Scientist: What is the target, and what are we putting against it?

Colleague: The target is the HTH-type transcriptional regulator YodB, from Archaea, and the sequence may be one domain of it. Helix-turn-helix regulators of this kind control genes by binding DNA. The binder is a minibinder of 69 residues. Every structure and every binding result we discuss is computed; none has been measured.

Target sequence: MMLEKRSSPEGYCPMTEAAKLLGSVWSIVIISYLLDGPKGFNELLKSIPRLNAKTLSRTLKNLQKHGLVRREVVNIQPFAVSYSLTPMAMELAPLLEGLRKWSIKWVKPSQEATAPKQDR

Starting design: SNAFLIRILQQILTILNILFFFYLDRANEAAEAGGDGEHKDEQKKLSKIIADLQKLKDQTEALLKKAQQ

Structure prediction before any mutation:
């Protein structure tokens, strides 16, 4: 091991935090869509705006690695896979639901149209 | 295990902190842009967003503290 082994100071590092946000935001979004029950890969891909297949595949793999998502082959011909939340992930449901509700409430802030212009 | 739970809670808290500062920066920018009605309405909306984030941060920190005992 020639890489650093020390934990970061308790200080704030914007670039490290931004990198974590990018990796973790899709994780939280995908978990939120799985709160309702198991879903297939294409089902998730179609349900989540702006998510591409490469990002979805990578994120699901990471969630499996951390024990948050279980992947099951549910059919071989045609090939079909189902993703579901583990019991550990379900323990976080109140927080994840709160985040999901927050995101829905505030990510679309335009609830009133701006008054139309009266001039030419 | 507790180790996985702690890691997940830390990741959630990290996301909440990044969002908190993102919207705080926007609130500061709205304050600097001037005091007309549009900027004041934006500041009020951003304050509510930040307050909701703070509540989620508090809940996450409480669970994290409990899991670390």

Scientist: Where does the starting design sit, and what does it touch?

Colleague: It uses two helices against a mostly helical, greasy face of the target. From the binder's helix 1, F4 rests on the target's H66, while L5, I8 and L9 all lean on the target's L92. Further along that helix, L19 and Y23 meet the target's W102. From the binder's helix 2, K48 and I49 cover the target's W106, and I49 and L53 cover W102. L56 lies against the target's G98, L99 and W102, and Q59 and L63 reach L95. The clearest polar contact is D52, which forms a salt bridge with the target's K105 and a hydrogen bond to W106.

Scientist: The first step makes one edit in helix 2, L56M. How does it do?

Colleague: Predicted affinity falls, so the starting design remains the best design so far. L56 packs against the target's G98, L99 and W102. With M56 the model finds no placement it trusts, so we can't say which contacts survive. Both side chains are hydrophobic and similar in size, and the contacts don't explain the drop.

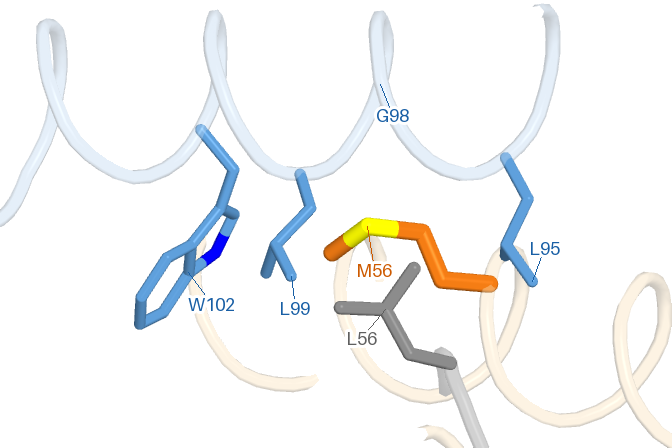
Close-up of L56M beside the target's L95, G98, L99 and W102, with the old side chain gray, the new one orange and the target's residues blue. Throughout, dashed lines are the polar contacts of just the one model drawn; the text goes by what most predictions agree on, which may be fewer bonds.

Scientist: Next come two edits together, also in helix 2: K48Q and I49Y.

Colleague: The modelled interaction gets weaker, and neither edit is kept. K48 packs on the target's W106. I49 covers W102 and W106, and its backbone also hydrogen-bonds to W102. The pose of the double variant is not reliable, so the fate of these contacts is unknown. Nor can we tell which edit costs more, because they were made as a pair.

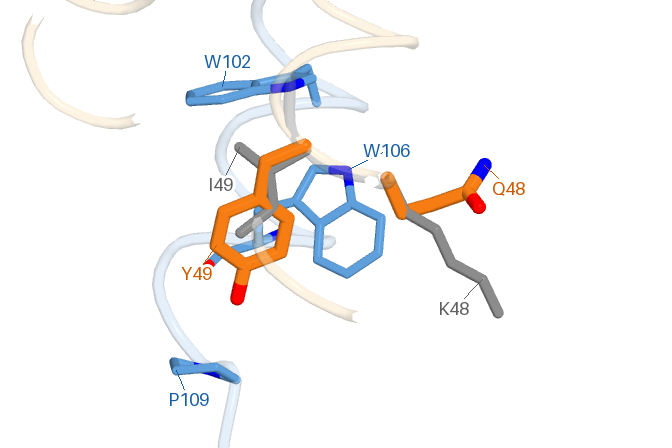
Close-up of K48Q and I49Y near the target's W102, W106 and P109, with the variant laid onto the earlier design's pose.

Scientist: Then T14W in helix 1, paired with L56I in helix 2?

Colleague: This pair also lowers predicted affinity, and the starting design stays in front. T14 has no steady contact with the target, while L56 has its three, G98, L99 and W102. The model gives no dependable position for W14 or I56. This is a second hydrophobic replacement at position 56 in a losing design, but here the tryptophan could be to blame instead.

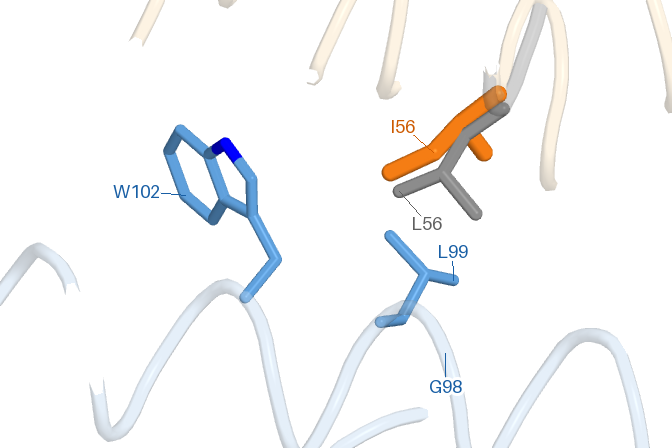
Close-up of L56I near the target's G98, L99 and W102, with the variant laid onto the earlier design's pose.

Scientist: What about position 14 alone, with T14V?

Colleague: Predicted affinity drops again, and T14 stays. Since T14 makes no steady contact to begin with, and V14 can't be placed with confidence, the contacts offer no reason for the result. It does show that a position without a visible contact isn't automatically free to change.

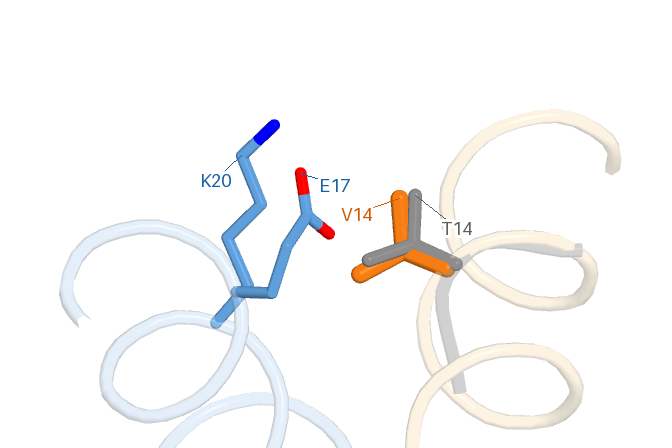
Close-up of T14V near the target's E17 and K20, with the variant laid onto the earlier design's pose.

Scientist: The next step changes both helices: F4I and I49T.

Colleague: The prediction is for weaker binding, so both edits are dropped. F4 sits against the target's H66, and I49 covers W102 and W106 as well as making its backbone hydrogen bond to W102. No trustworthy pose comes back for I4 or T49. Each edit gives up some hydrophobic surface, which may be part of the cost, but the two effects can't be separated.

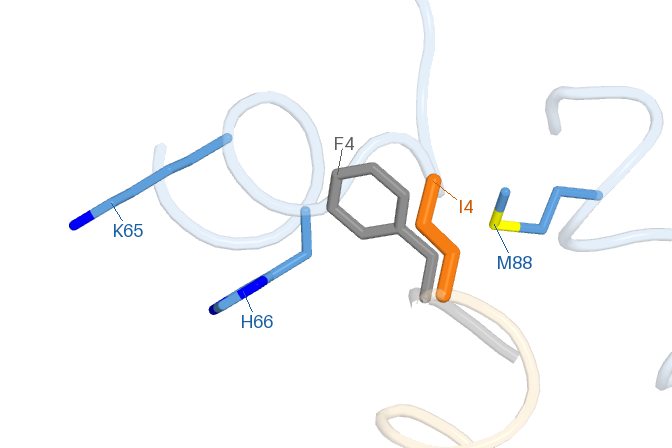
Close-up of F4I near the target's K65, H66 and M88, with the variant laid onto the earlier design's pose.

Scientist: And R7K with I8M, neighbors in helix 1?

Colleague: The modelled interaction weakens here too, and the starting design is still the best design so far. R7 has no steady contact with the target; I8 packs on L92. Both edits are mild on paper, since lysine keeps the positive charge and methionine stays hydrophobic. With the new side chains' placement uncertain, the contacts leave the loss unexplained.

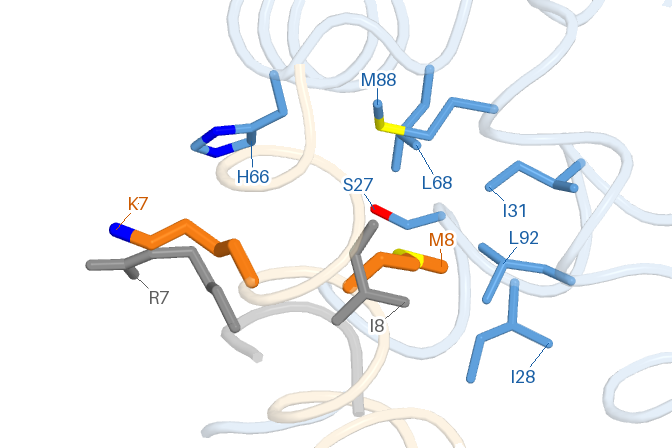
Close-up of R7K and I8M near the target's S27, I28, I31, H66, L68, M88 and L92.

Scientist: Now a single edit near the start of helix 1, L5F.

Colleague: Predicted affinity rises by a large margin, and F5 is carried forward in a new best design so far. L5 packs only on the target's L92, whereas F5 packs on both M88 and L92. The likely reason is size: the larger aromatic side chain can cover more of this hydrophobic patch. L5F is the only edit in this step, so the gain belongs to it. In the new model, F4 next door also packs on the target's N62, L63, H66 and L68.

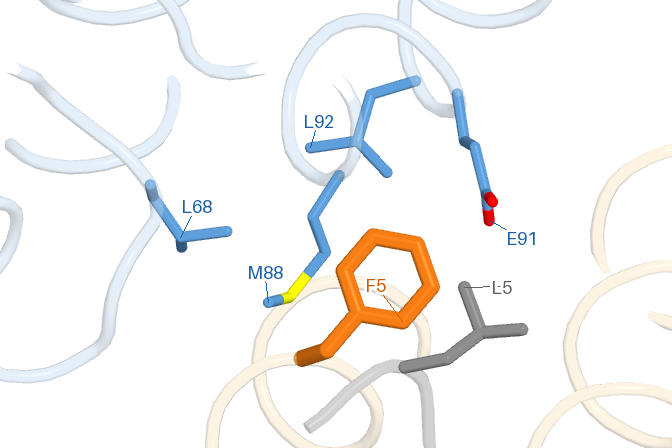
Close-up of L5F near the target's L68, M88, E91 and L92.

Scientist: With F5 in place, the next edit is E29K, at the far end of helix 1.

Colleague: Predicted affinity is about the same, so the design with F5 and E29 continues as the best design so far. Neither E29 nor K29 has a steady contact with the target. Even a full reversal of charge seems to matter little there, probably because the residue is away from the interface.

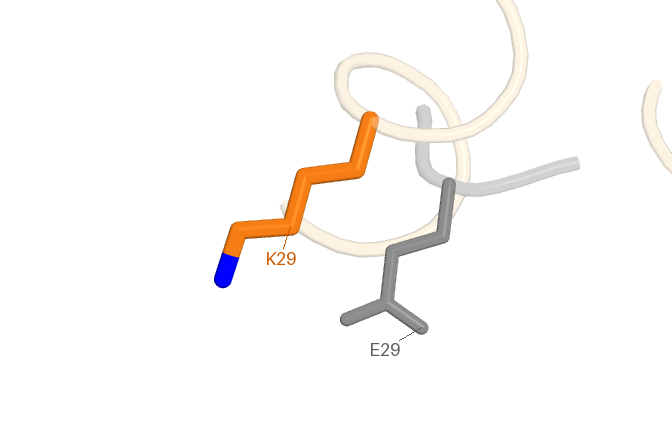
Close-up of E29K, where no target residue is close enough to be drawn.

Scientist: Then both neighboring phenylalanines change at once, F4I and F5I.

Colleague: Predicted affinity falls steeply, and both phenylalanines stay. Before the edits, F4 packs on the target's N62, L63, H66 and L68, and F5 on M88 and L92. Afterwards the model can't place either isoleucine reliably. Isoleucine is still hydrophobic, so the loss of two large aromatic groups is a plausible cause, though the step doesn't show how much each one matters.

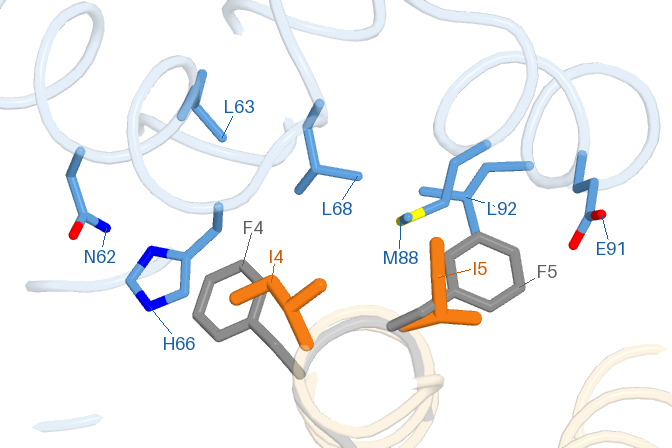
Close-up of F4I and F5I near the target's N62, L63, H66, L68, M88, E91 and L92.

Scientist: Next, F4T in helix 1 together with L53W in helix 2.

Colleague: Again the modelled interaction gets much weaker, and neither edit is carried forward. F4 has its four contacts around H66, and L53 packs on the target's W102. The variant's pose is too uncertain to read. Threonine is smaller and more polar than phenylalanine, which probably suits the hydrophobic pocket poorly, but W53 may share the blame.

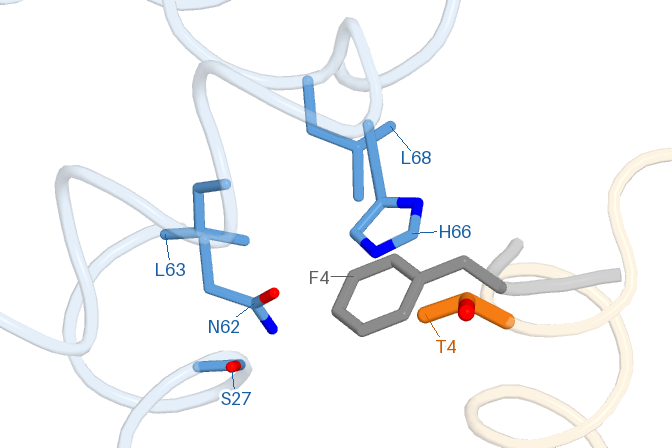
Close-up of F4T near the target's S27, N62, L63, H66 and L68, with the variant laid onto the earlier design's pose.

Scientist: How about F5V with Y23W, both in helix 1?

Colleague: It brings a large fall in predicted affinity, so F5 and Y23 remain. F5 covers the target's M88 and L92, and Y23 packs on W102. Neither replacement has a position we can rely on. Valine is much smaller than phenylalanine and may leave part of the M88 and L92 patch uncovered. Y23W came along with it, so its own effect is unknown.

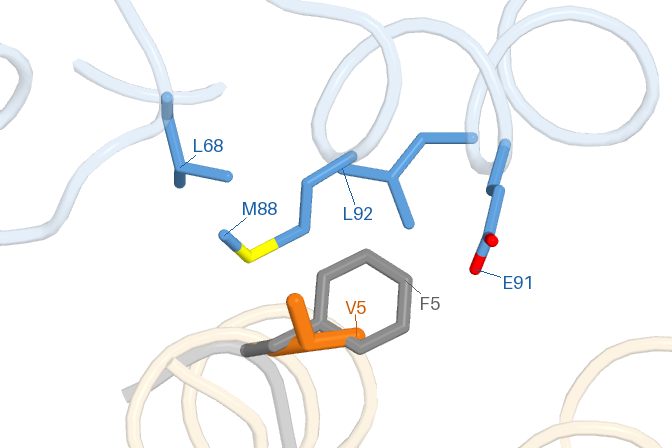
Close-up of F5V near the target's L68, M88, E91 and L92.

Scientist: The following step pairs S1N, in the loop at the beginning, with D52E in helix 2.

Colleague: Predicted affinity rises, and both N1 and E52 enter the best design so far. S1 has only a marginal contact with the target's H66, and N1 has no steady one. D52 makes a salt bridge with the target's K105 and a hydrogen bond to W106. E52 keeps both and also packs on W106. Glutamate carries the same negative charge on a longer side chain, which may account for the extra contact. The contacts point toward position 52, but the gain belongs to the pair.

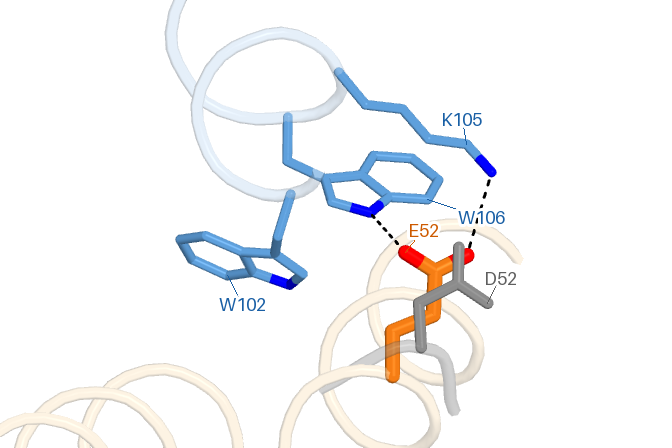
Close-up of D52E near the target's W102, K105 and W106.

Scientist: Now L9P in helix 1, with E52K in helix 2.

Colleague: The model predicts far weaker binding, and both edits are rejected. L9 packs on the target's L92, and E52 holds its salt bridge with K105 along with its contacts to W106. No confident arrangement emerges for P9 or K52. E52K would put a positive charge where a negative one pairs with the target's lysine, a likely source of trouble. Even so, L9P may have done as much harm or more.

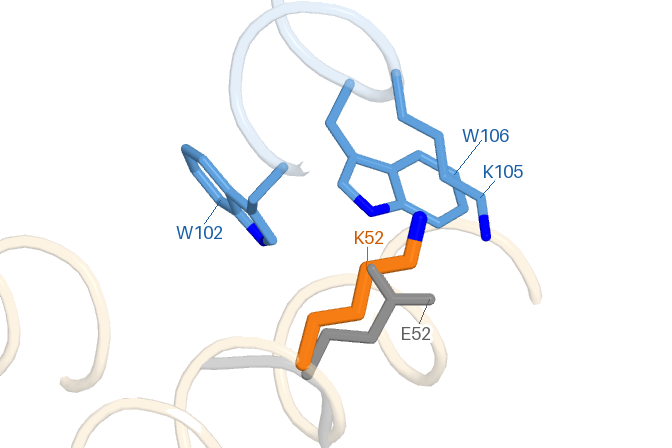
Close-up of E52K near the target's W102, K105 and W106, with the variant laid onto the earlier design's pose.

Scientist: Position 4 comes up alone this time, as F4D.

Colleague: Predicted affinity falls sharply, and F4 is retained. It packs on the target's N62, L63, H66 and L68, while D4 has no reliable placement. Aspartate is small and charged, so it probably can't replace phenylalanine's hydrophobic contact with the two leucines. As a lone edit, this is the clearest sign that the model depends on what sits at position 4.

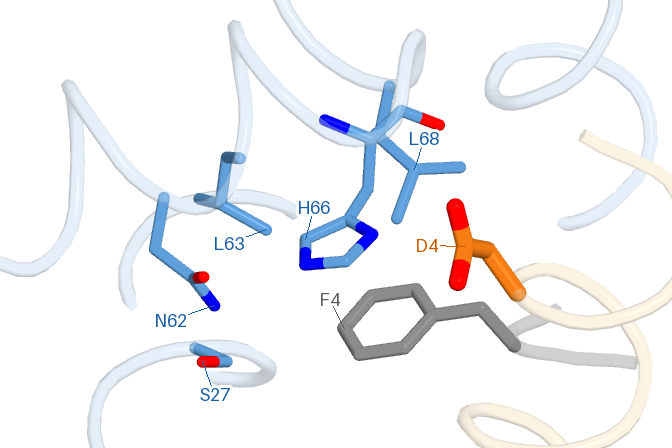
Close-up of F4D near the target's S27, N62, L63, H66 and L68.

Scientist: Next are I8V and Q11G, one helical turn apart in helix 1.

Colleague: The pair weakens the modelled interaction, so I8 and Q11 stay. This time the new contacts can be read. I8 packs on the target's L92, but V8 has only faint contact with I28, L68 and L92. Q11 packs on S24 and I28; G11 just grazes L21, S24 and I28. Elsewhere, T14 gains packing on L21 while L56 loses its packing on W102. Both new side chains are smaller, which fits the looser contact, although the two losses can't be weighed separately.

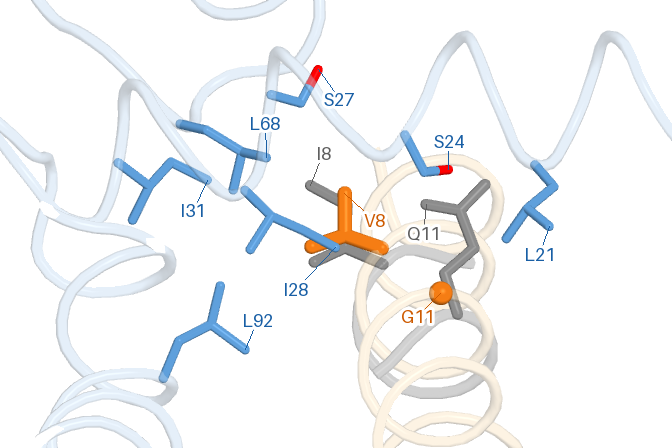
Close-up of I8V and Q11G near the target's L21, S24, S27, I28, I31, L68 and L92.

Scientist: Then N2Q, in the opening loop, with F4W in helix 1.

Colleague: Predicted affinity falls a long way, and the best design so far is unchanged. N2 lightly touches the target's H66 and M88; Q2 touches only M88, just as lightly. W4 gains a hydrogen bond to H66 and still packs on it, but the packing on N62, L63 and L68 disappears. There are gains elsewhere: F5 packs on E91, I8 on L68 and I12 on L95. They don't make up the difference. Tryptophan may simply be too large for this spot, though N2Q is also in the mix.

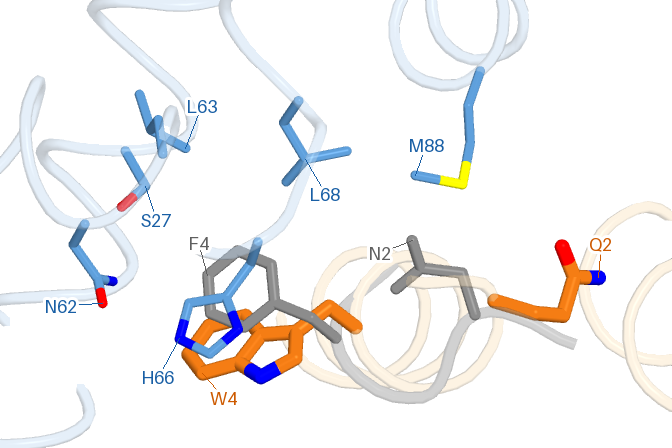
Close-up of N2Q and F4W near the target's S27, N62, L63, H66, L68 and M88.

Scientist: And Q11S with F22R, both in helix 1?

Colleague: Predicted affinity rises, and S11 and R22 are carried forward. Q11 packs on the target's S24 and I28, while S11 forms a hydrogen bond to S24 instead. Position 22 has no steady contact with the target before or after. I15 also gains packing on L21. The small polar serine seems to suit the target's own serine, but F22R could contribute in a way the contacts don't show.

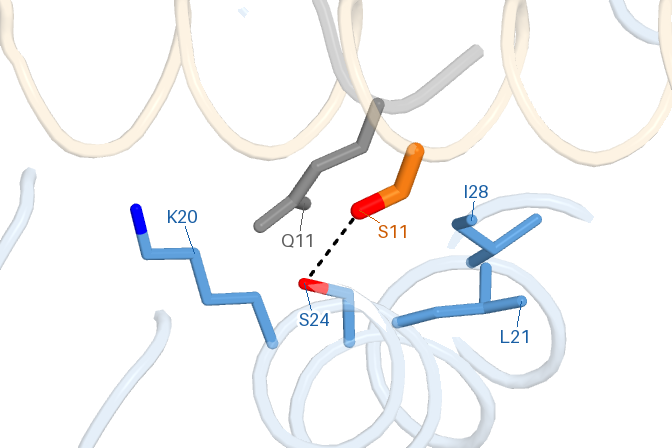
Close-up of Q11S near the target's K20, L21, S24 and I28.

Scientist: That was the last step. Which design is the overall best?

Colleague: The one from that step. It carries S1N, L5F, Q11S, F22R and D52E, and its predicted affinity is far above that of the starting design.

Final design: NNAFFIRILQSILTILNILFFRYLDRANEAAEAGGDGEHKDEQKKLSKIIAELQKLKDQTEALLKKAQQ

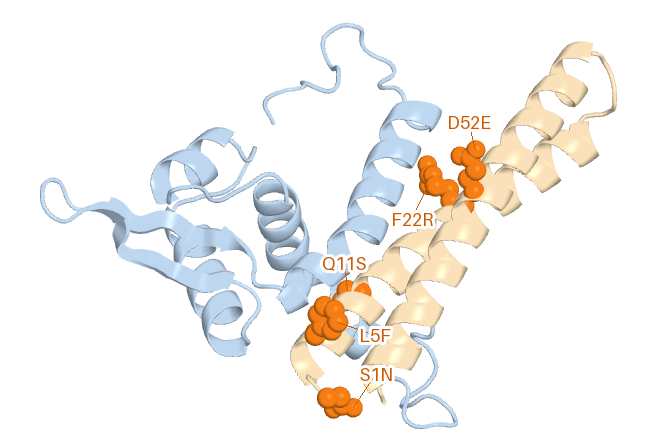
The whole final complex, with the target pale blue, the binder pale orange, and the side chains that differ from the start shown as orange spheres.

Scientist: So what does this target want from a binder?

Colleague: The predictions favor a large aromatic pair at the start of helix 1. F4 fills the area around the target's N62, L63, H66 and L68, and F5 covers L68, M88 and L92. The gain from L5F stands on its own, as does the harm from F4D. Isoleucine, threonine and tryptophan at position 4, and isoleucine and valine at position 5, appear only in losing pairs, so the case against them is less certain.

Scientist: And the rest of helix 1?

Colleague: Hydrophobic residues suit the positions facing the target's leucines and tryptophan: L9 on L92, I12 on I28, I15 on L21, and L19 and Y23 on W102. Position 11 seems to favor a small polar residue that can bond to S24, with the caution that S11 arrived alongside R22. T14 is best left alone, since T14V by itself lowers predicted affinity.

Scientist: What does helix 2 need?

Colleague: A negative charge at position 52, to pair with the target's K105. Glutamate looks better than aspartate, and lysine looks like a poor choice, but each was tested with a partner. Around it, I49 and L53 supply hydrophobic cover for W102, and L56 lies on G98. Keep leucine at 56: methionine alone weakens the prediction, even though it is hydrophobic too.

Scientist: What should a designer avoid?

Colleague: The predictions argue against putting charge into the pocket around H66, and they give reason for caution about trimming side chains over M88 and L92 or reversing the charge facing K105. They also warn against counting contacts alone, because the step with W4 gained several and still fell far behind.